# Edits to an antibody Fv against the GINS protein PSF1

The target was the probable DNA replication complex GINS protein PSF1 (gins1) from Dictyostelium discoideum.

Target sequence: MFTKTAIELIKELRGTDSIPHYNDTSIKATIDEMIALYEDLIKTITEHKEQKKEPFYLQHAITFHNSINRDKRCILAYLNERLNRIKEYRWSSGQSLLPDQLKERLSQNEIQFFSEYDKILTEYNSKVGLDLTIDPQPPKELYIEVRVIKELGEVVLNSGCTVNLNLNTTHFLKRSDITNLVKNGSLEHII

Starting Fv, numbered sequentially along each chain: VH: QVQLVQSGAEVKKPGASVKVSCKAFGYTFTGYYMHWVRQAPGQGLEWVGWIYPNSGDTKYAQKFQGRVTMTRDTSISTAYMELSRLRSDDTAVYYCARQVMSYRNEGFYFDYWGQGTMVTVSS VL: DIQMTQSPSSVSASVGDRVTIACRASQDIGNYLNWYQQRPGKAPQLLIYKASRLQSGVPSRFSGSGSGTDFTLTINSLQPEDFATYYCQQYYSNPVTFGGGTKLEIK

In silico complex, binder last:
């Protein structure tokens, strides 16, 4: 059965409130499966072109194609969710220190990502003269990226500016202007 | 709900091996690291190592490297710790403990422990 | 390895007393410190993680403070069930290490 290993990667993350060990073995196995499926897809298409075969060749080709895409989506979801958890860890820890127990679970690229993310936060905190991650409250950025969850249309901000907040659009707005809209669920803070 | 149940007490002679089991109930066994911690009589706690049941990967404290083997059977949600070439100073209660590391509150701690398995090594 | 030193090694107190237990790390560990309670014949149980955060279900009479190298567990208004041994534990650097314990006894 195709995509079993890829689905197991996703299940690993959803089964825990942690950052488990980077599953290099399953990622490699999923990539190997994608390569094998691609070879089967090409063979199926080539043989059909030359021999006018079977009413089911298209169904086989579609199955291989969809399985490749599912494997790809699962790997990308796995990697992206791990990066999101690493970012959230940096915010909640309030520290540049990465403990050995977490570090040994991360890939080398993920450790480098943490270092670069920490560098960005440290530079930002230096500019504003505060460490935004020390307080148990969420960090307060001067401008934040938000998604419109409820259709608000044209809104006059506290600064006197008018913005058009249409459903599912994203905006980069001053936090002080939109604090109430985020608190009441009309806007969602992105990253 | 979440419970870790360990095998019974063992008495061994120096040079023998012991294998302690830890059966998990009430949670997804493969989703959490399992640690082993020991406590000599009247003394403090000492970390032995961990196993990640999903992959079977292990890490051992340097003191135990070469003498300890941690395994698991995911079909019965059970972790095992085997310690070989036993010495009298291996006499201790051996605990399994479930590790939590939440990326949201960044806690790393052992939230559930087995009841402990007394291993006595005497000539 | 990071050595964790607890003091005192034991303390006698009465129900209703306030007790303070100290824990010192041999190097800066930030706030990567936990406190466990172990009753006689039982496994340890988590009280406090990240130096100062109470675990769910732990009474508010327990509190933790400190960062860097010096940490404190405080128990306000002792109850009969609080007579146990208390361990600090660092998780900043491998191997994970525990303090030697502080035994809290009824006077």
């Amino acid at each position: 059965m195709f995509t079993k290993t890829a689905i197991e990667l996703i299940k690993e993350l959803r089964g825990t409130d942690s950052i488990p060990h980077y599953n290099d073995t399953s990622i490699k196995a999923t990539i190997d499966e994608m390569i094998a499926l691609y070879e089967d897809l090409i063979k199926t298409i080539t043989e059909h072109k030359e021999q006018k075969k079977e009413p089911f060749y298209l169904q086989h080709a579609i199955t291989f194609h969809n399985s490749i895409n599912r494997d790809k989506r699962c790997i990308l979801a796995y990697l992206n969710e791990r990066l999101n958890r690493i970012k959230e860890y940096r915010w909640s820890s309030g520290q540049s220190l990465l403990p050995d127990q977490l570090k040994e679970r991360l890939s080398q690229n993920e450790i480098q990502f943490f270092s670069e993310y920490d560098k960005i936060l440290t530079e930002y905190n230096s500019k504003v003269g505060l460490d935004l991650t020390i307080d148990p409250q969420p960090p307060k950025e001067l401008y934040i990226e938000v998604r419109v969850i409820k259709e608000l249309g044209e809104v006059v901000l506290n600064s006197g500016c008018t913005v058009n907040l249409n459903l599912n659009t994203t905006h980069f707005l001053k936090r002080s202007d939109i604090t109430n809209l985020v608190k009441n669920g009309s806007l969602e803070h992105i990253i | 709900q979440v419970q870790l149940v360990q095998s019974g007490a063992e008495v061994k002679k120096p040079g023998a091996s012991v294998k302690v089991s830890c059966k998990a109930f009430g949670y997804t066994f493969t989703g959490y690291y399992m640690h082993w911690v020991r406590q000599a009589p009247g003394q403090g706690l000492e970390w032995v190592g961990w196993i990640y049941p999903n992959s079977g990967d292990t890490k051992y404290a340097q003191k135990f490297q070469g003498r300890v083997t941690m395994t698991r059977d995911t079909s019965i949600s059970t972790a095992y710790m085997e310690l070989s070439r036993l010495r009298s100073d291996d006499t201790a209660v051996y605990y399994c403990a479930r590790q939590v590391m939440s990326y949201r509150n960044e806690g790393f701690y052992f939230d559930y422990w087995g009841q402990g398995t007394m291993v006595t090594v005497s000539s | 390895d990071i050595q964790m030193t607890q003091s005192p090694s034991s303390v006698s107190a009465s129900v209703g007393d306030r007790v303070t237990i100290a824990c010192r790390a041999s190097q800066d560990i930030g706030n990567y410190l936990n406190w466990y309670q172990q009753r006689p014949g039982k496994a340890p149980q988590l009280l406090i993680y990240k130096a100062s955060r109470l675990q769910s279900g732990v009474p508010s009479r327990f509190s933790g403070s400190g960062s860097g190298t010096d940490f404190t567990l405080t128990i306000n208004s002792l109850q009969p069930e609080d007579f146990a041994t208390y361990y600090c534990q660092q998780y900043y650097s491998n191997p994970v290490t525990f303090g030697g314990g502080t035994k809290l006894e009824i006077k």

No experiments stand behind these structures or binding outcomes; all are computed predictions.

## Heavy-chain CDRs and their light-chain neighbours

The first variant carried heavy-chain M101->D, and the predicted verdict was stabilizing for binding. In CDR-H3, methionine had rested against target L102 and R105, with a backbone hydrogen bond to target S18. Aspartate instead formed a salt bridge with R105, suggesting that this arginine suited a polar partner. The pose also shifted: heavy-chain Q99 gained a hydrogen bond to target Q101, while heavy-chain G31 lost one to target T16. This variant became the running best.

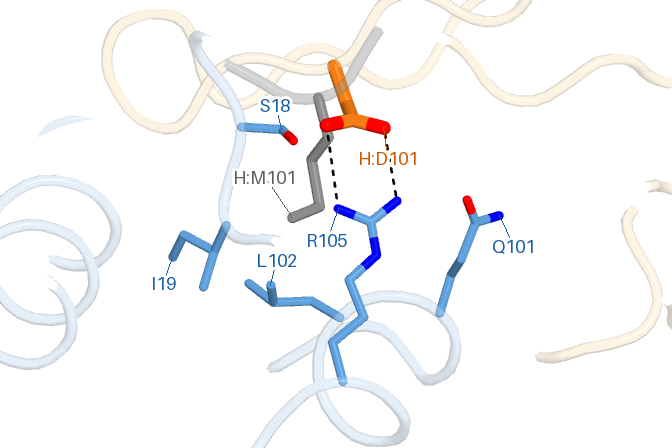
Heavy-chain M101->D is shown with the old side chain in gray, the new one in orange, and target residues including S18, L102 and R105 in blue. In every panel, a dashed line is a polar contact in that particular model; the discussion ignores those that don't recur across predictions.

Consider heavy-chain E106->Y / light-chain N94->L, which tended to leave predicted binding alone. Tyrosine lay against target Y89, S92 and S93, as glutamate had, and added a hydrogen bond to the S93 backbone. In CDR-L3, leucine kept the backbone bond to target D100 and reached target Q101, but could not replace asparagine's hydrogen bond to target E104. Gains and losses may have cancelled, and neither edit was kept.

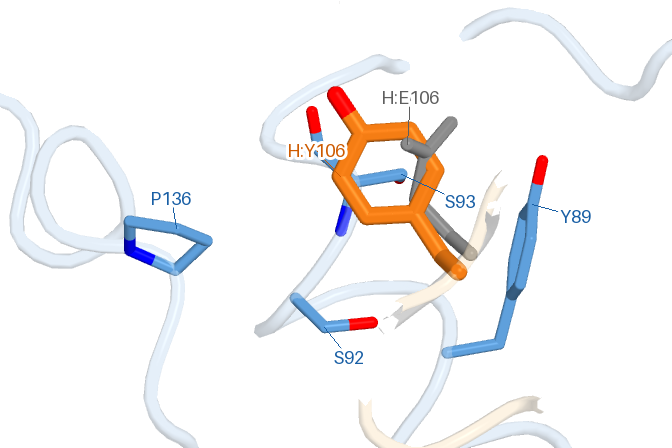
Heavy-chain E106->Y is shown with target Y89, S92, S93 and P136.

When heavy-chain D101->N / light-chain K50->L was applied, predicted binding probably went down. Asparagine gave up the salt bridge to target R105 and hydrogen-bonded to target T16, D17 and S18. In CDR-L2, lysine had bonded to the backbone of target S92 and touched target S93, whereas leucine only grazed S92. Either loss could have mattered, and the running best stood.

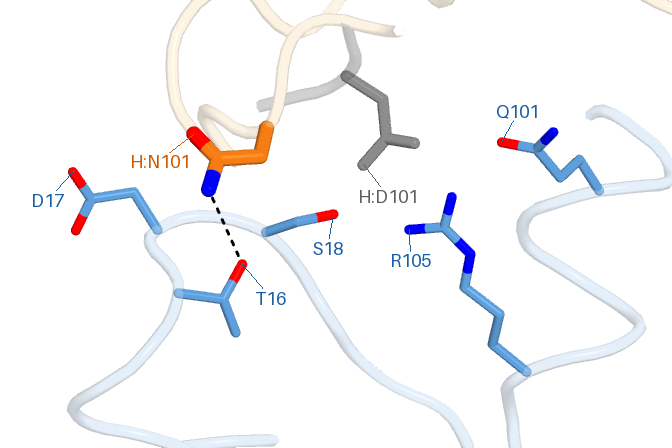
Heavy-chain D101->N is shown with target T16, D17, S18 and R105.

In models of the complex, the heavy-chain S102->R variant bound far less favorably than the running best. This CDR-H3 serine had only brushed target D17. Arginine might seem a natural partner for an aspartate, but the variant could not be placed reliably on the target, so its contacts offered no explanation. Serine stayed.

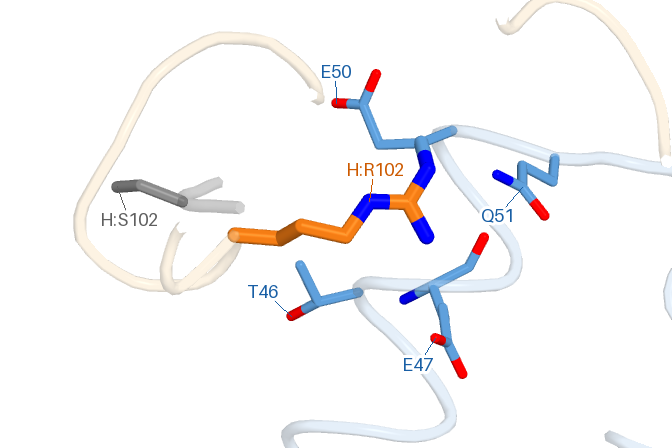
Heavy-chain S102->R is shown near target T46, E47, E50 and Q51, with the old binder laid onto the new pose.

For heavy-chain E106->H / light-chain N31->A, the computed verdict was neutral for binding. Histidine preserved the packing against target Y89, S92 and S93 and bonded to both serine backbones. In CDR-L1, alanine kept the backbone bond to target Q95 but lost the side-chain one. Two other light-chain hydrogen bonds also disappeared, perhaps offsetting the gains. Neither edit was carried forward.

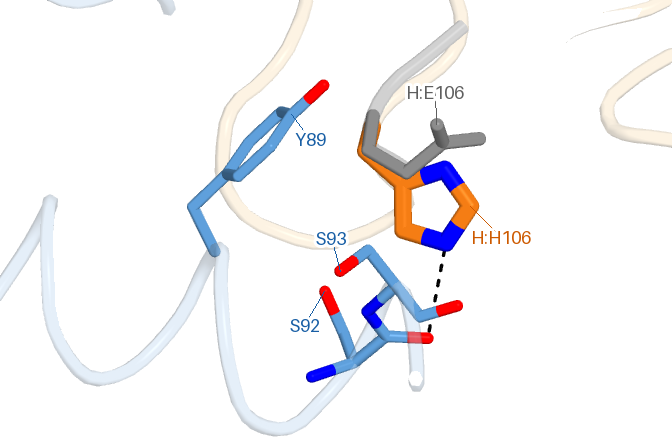
Heavy-chain E106->H is shown with target Y89, S92 and S93.

Consider heavy-chain K59->H, which greatly worsened predicted binding. This CDR-H2 lysine had formed a salt bridge with target E104. With histidine, the Fv adopted a different pose, setting the new side chain against target L58 and I62. Histidine is shorter and mostly uncharged, so it plausibly failed to replace a charge pair that helped orient the binder. Lysine was retained.

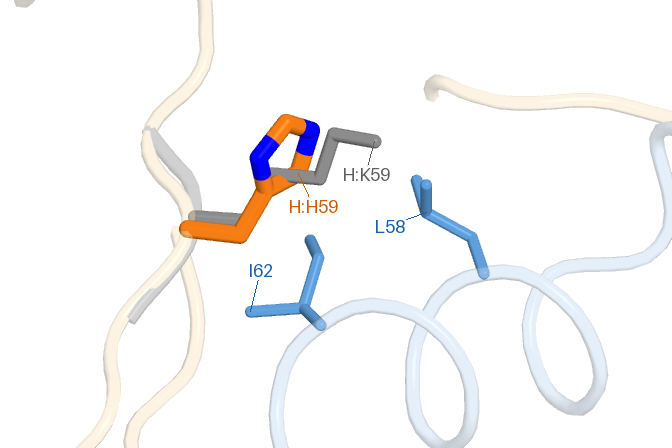
Heavy-chain K59->H is shown with target L58 and I62, the old binder overlaid on the new pose.

When heavy-chain E106->A / light-chain N94->Y was applied, predicted binding went up sharply. Alanine still touched target Y89, S92 and S93, so that packing did not require a long side chain. Tyrosine kept the hydrogen bonds to target D100 and E104 while extending the packing from D100 to target Q101 and E104. Unlike the earlier leucine, it offered both a broad surface and a hydroxyl. That may explain the gain, although removing the glutamate could also have helped, and neither edit was tested alone. Both entered the running best.

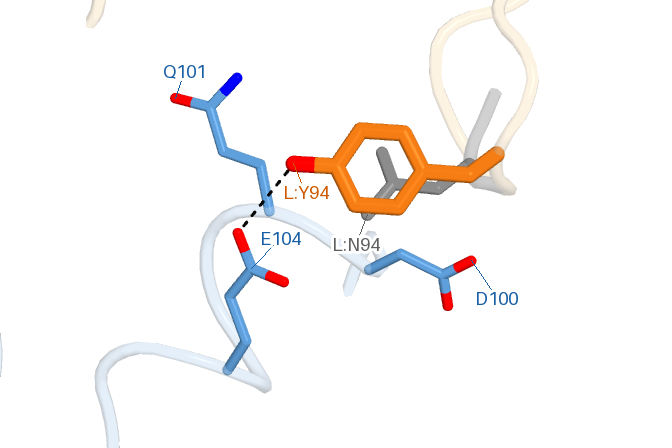
Light-chain N94->Y is shown with target D100, Q101 and E104.

## CDR-L1 and CDR-L3

In the modelled complex, the light-chain D28->I variant bound far less favorably than the running best and was set aside. The CDR-L1 aspartate had made only glancing contact with target L97, and the variant yielded no dependable pose. The contacts did not explain so large a loss.

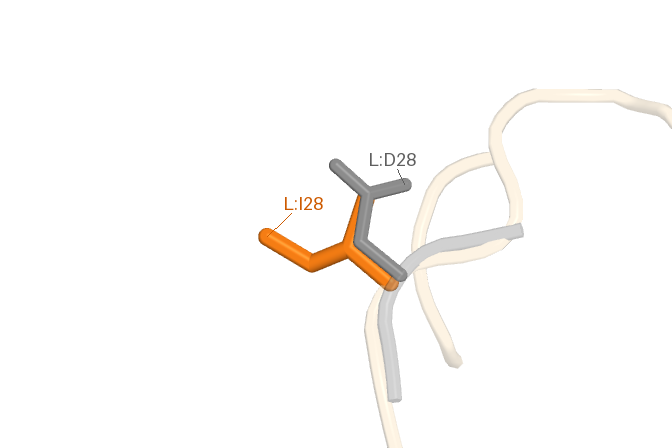
Light-chain D28->I is shown with the old binder laid onto the new pose and no target residue close enough to draw.

For light-chain V96->Y, the predicted verdict was neutral for binding. Valine in CDR-L3 had no consistent contact with the target, and tyrosine only just reached target Q101. Elsewhere, heavy-chain D101 gained a hydrogen bond to target S18, but heavy-chain Y33 lost its contacts with target R105. The exchange apparently brought no net benefit, and the edit was not kept.

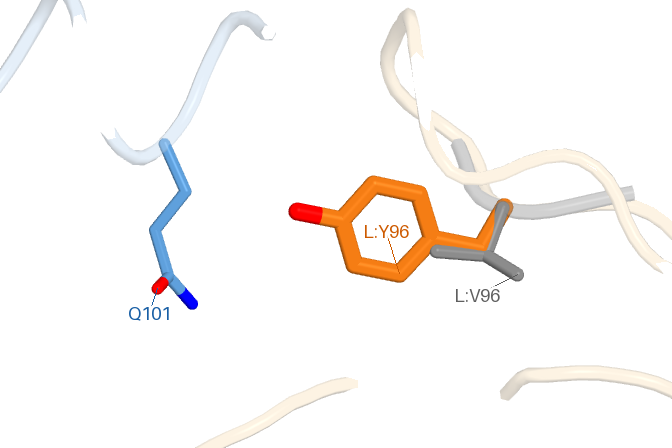
Light-chain V96->Y is shown with target Q101.

## CDR-H3 and CDR-L3

Consider heavy-chain Y103->Q, which made predicted binding much worse. This CDR-H3 tyrosine had spanned target loop residues D17, S18 and I19 and target helix residues R85 and E88, with a backbone bond to D17. The glutamine variant gave no trustworthy pose. Presumably its narrower, flexible side chain could not stand in for the ring, and tyrosine stayed.

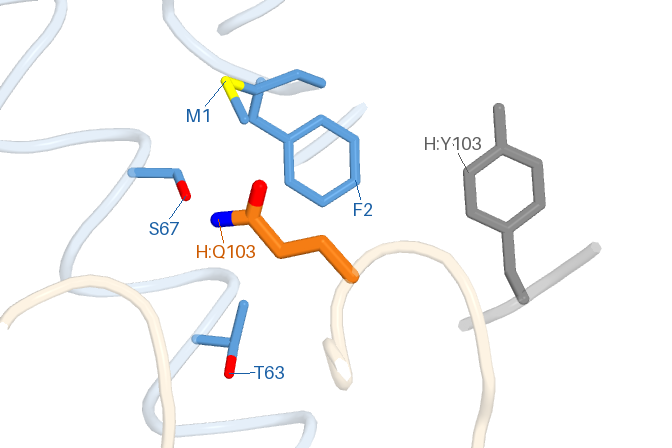
Heavy-chain Y103->Q is shown near target M1, F2, T63 and S67, with the old binder overlaid on the new pose.

When light-chain V96->W was applied, predicted binding rose slightly. Tryptophan settled against target Q101, suggesting that its larger ring closed a gap that valine left open and tyrosine scarcely crossed. Heavy-chain F108 and light-chain Y32 also gained packing against target P99 and Y89, respectively. The edit joined the running best.

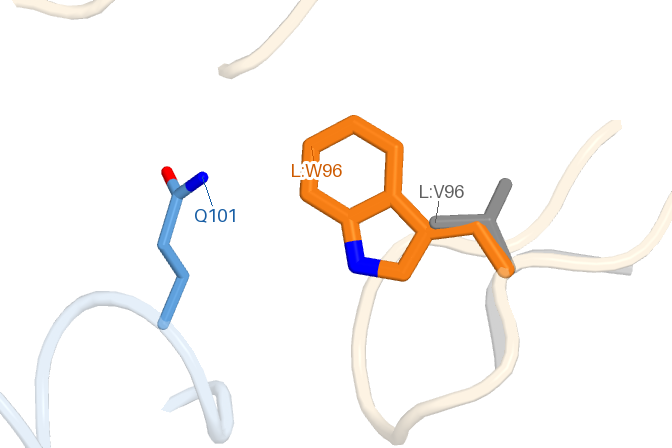
Light-chain V96->W is shown with target Q101.

In models of the complex, the heavy-chain F108->A variant bound about as favorably as the running best. The CDR-H3 phenylalanine had leaned on target Y89 and P99, while alanine made no lasting contact. New backbone bonds from heavy-chain R104 and A106 to target S92 may have compensated. The running best kept phenylalanine.

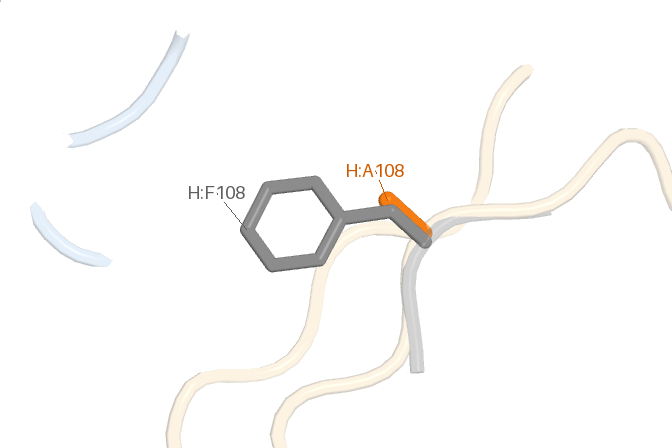
Heavy-chain F108->A is shown with the old binder laid onto the new pose and no target residue close enough to draw.

For heavy-chain D101->Q, the computed verdict was neutral for binding. Glutamine replaced the salt bridge to target R105 with a hydrogen bond, and the hydrogen bond to target S18 with packing. A polar link to R105, which methionine and asparagine had both lacked, therefore seemed more relevant than charge itself. Aspartate remained.

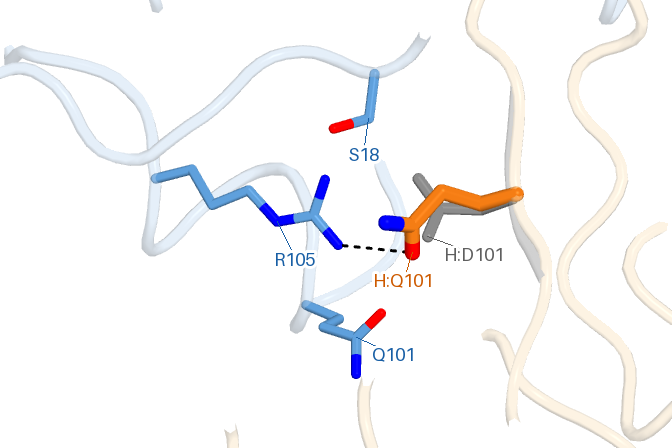
Heavy-chain D101->Q is shown with target S18, Q101 and R105.

Consider light-chain Y92->M, which left predicted binding about the same. In CDR-L3, methionine lost tyrosine's packing against target L98 and P99, but retained contact with target L97 and the backbone-to-backbone bond with target D100. Those shared contacts may have been sufficient. The edit was not adopted.

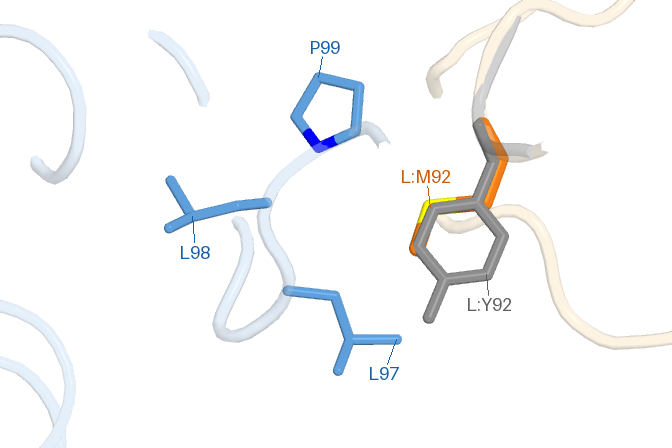
Light-chain Y92->M is shown with target L97, L98 and P99.

## The whole interface

The best design overall carried heavy-chain M101->D / heavy-chain E106->A / light-chain N94->Y / light-chain V96->W, and was predicted to bind far better than the start.

Final Fv: VH: QVQLVQSGAEVKKPGASVKVSCKAFGYTFTGYYMHWVRQAPGQGLEWVGWIYPNSGDTKYAQKFQGRVTMTRDTSISTAYMELSRLRSDDTAVYYCARQVDSYRNAGFYFDYWGQGTMVTVSS VL: DIQMTQSPSSVSASVGDRVTIACRASQDIGNYLNWYQQRPGKAPQLLIYKASRLQSGVPSRFSGSGSGTDFTLTINSLQPEDFATYYCQQYYSYPWTFGGGTKLEIK

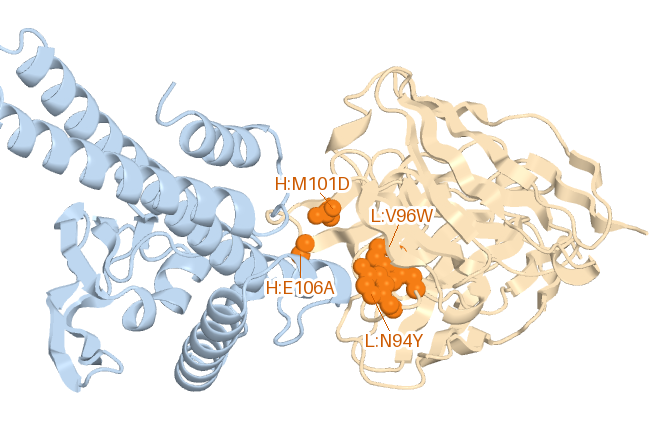
The final complex is shown with the target in pale blue, the binder in pale orange, and side chains that differ from the start as orange spheres.

On the heavy chain, the predictions favored lysine at 59 opposite target E104, tyrosine at 103 between the target's loop and helix, and aspartate or glutamine at 101 to engage target R105. On the light chain, they modestly favored tryptophan at 96 against target Q101. They strongly favored light-chain Y94, lying across target D100, Q101 and E104, in combination with heavy-chain A106.

The predictions tolerated removing the ring at either heavy-chain 108 or light-chain 92. They argued against heavy-chain K59->H and Y103->Q and, less firmly, against heavy-chain D101->N / light-chain K50->L. They also strongly disfavored heavy-chain S102->R and light-chain D28->I, so having little contact with the target did not make a position safe to change.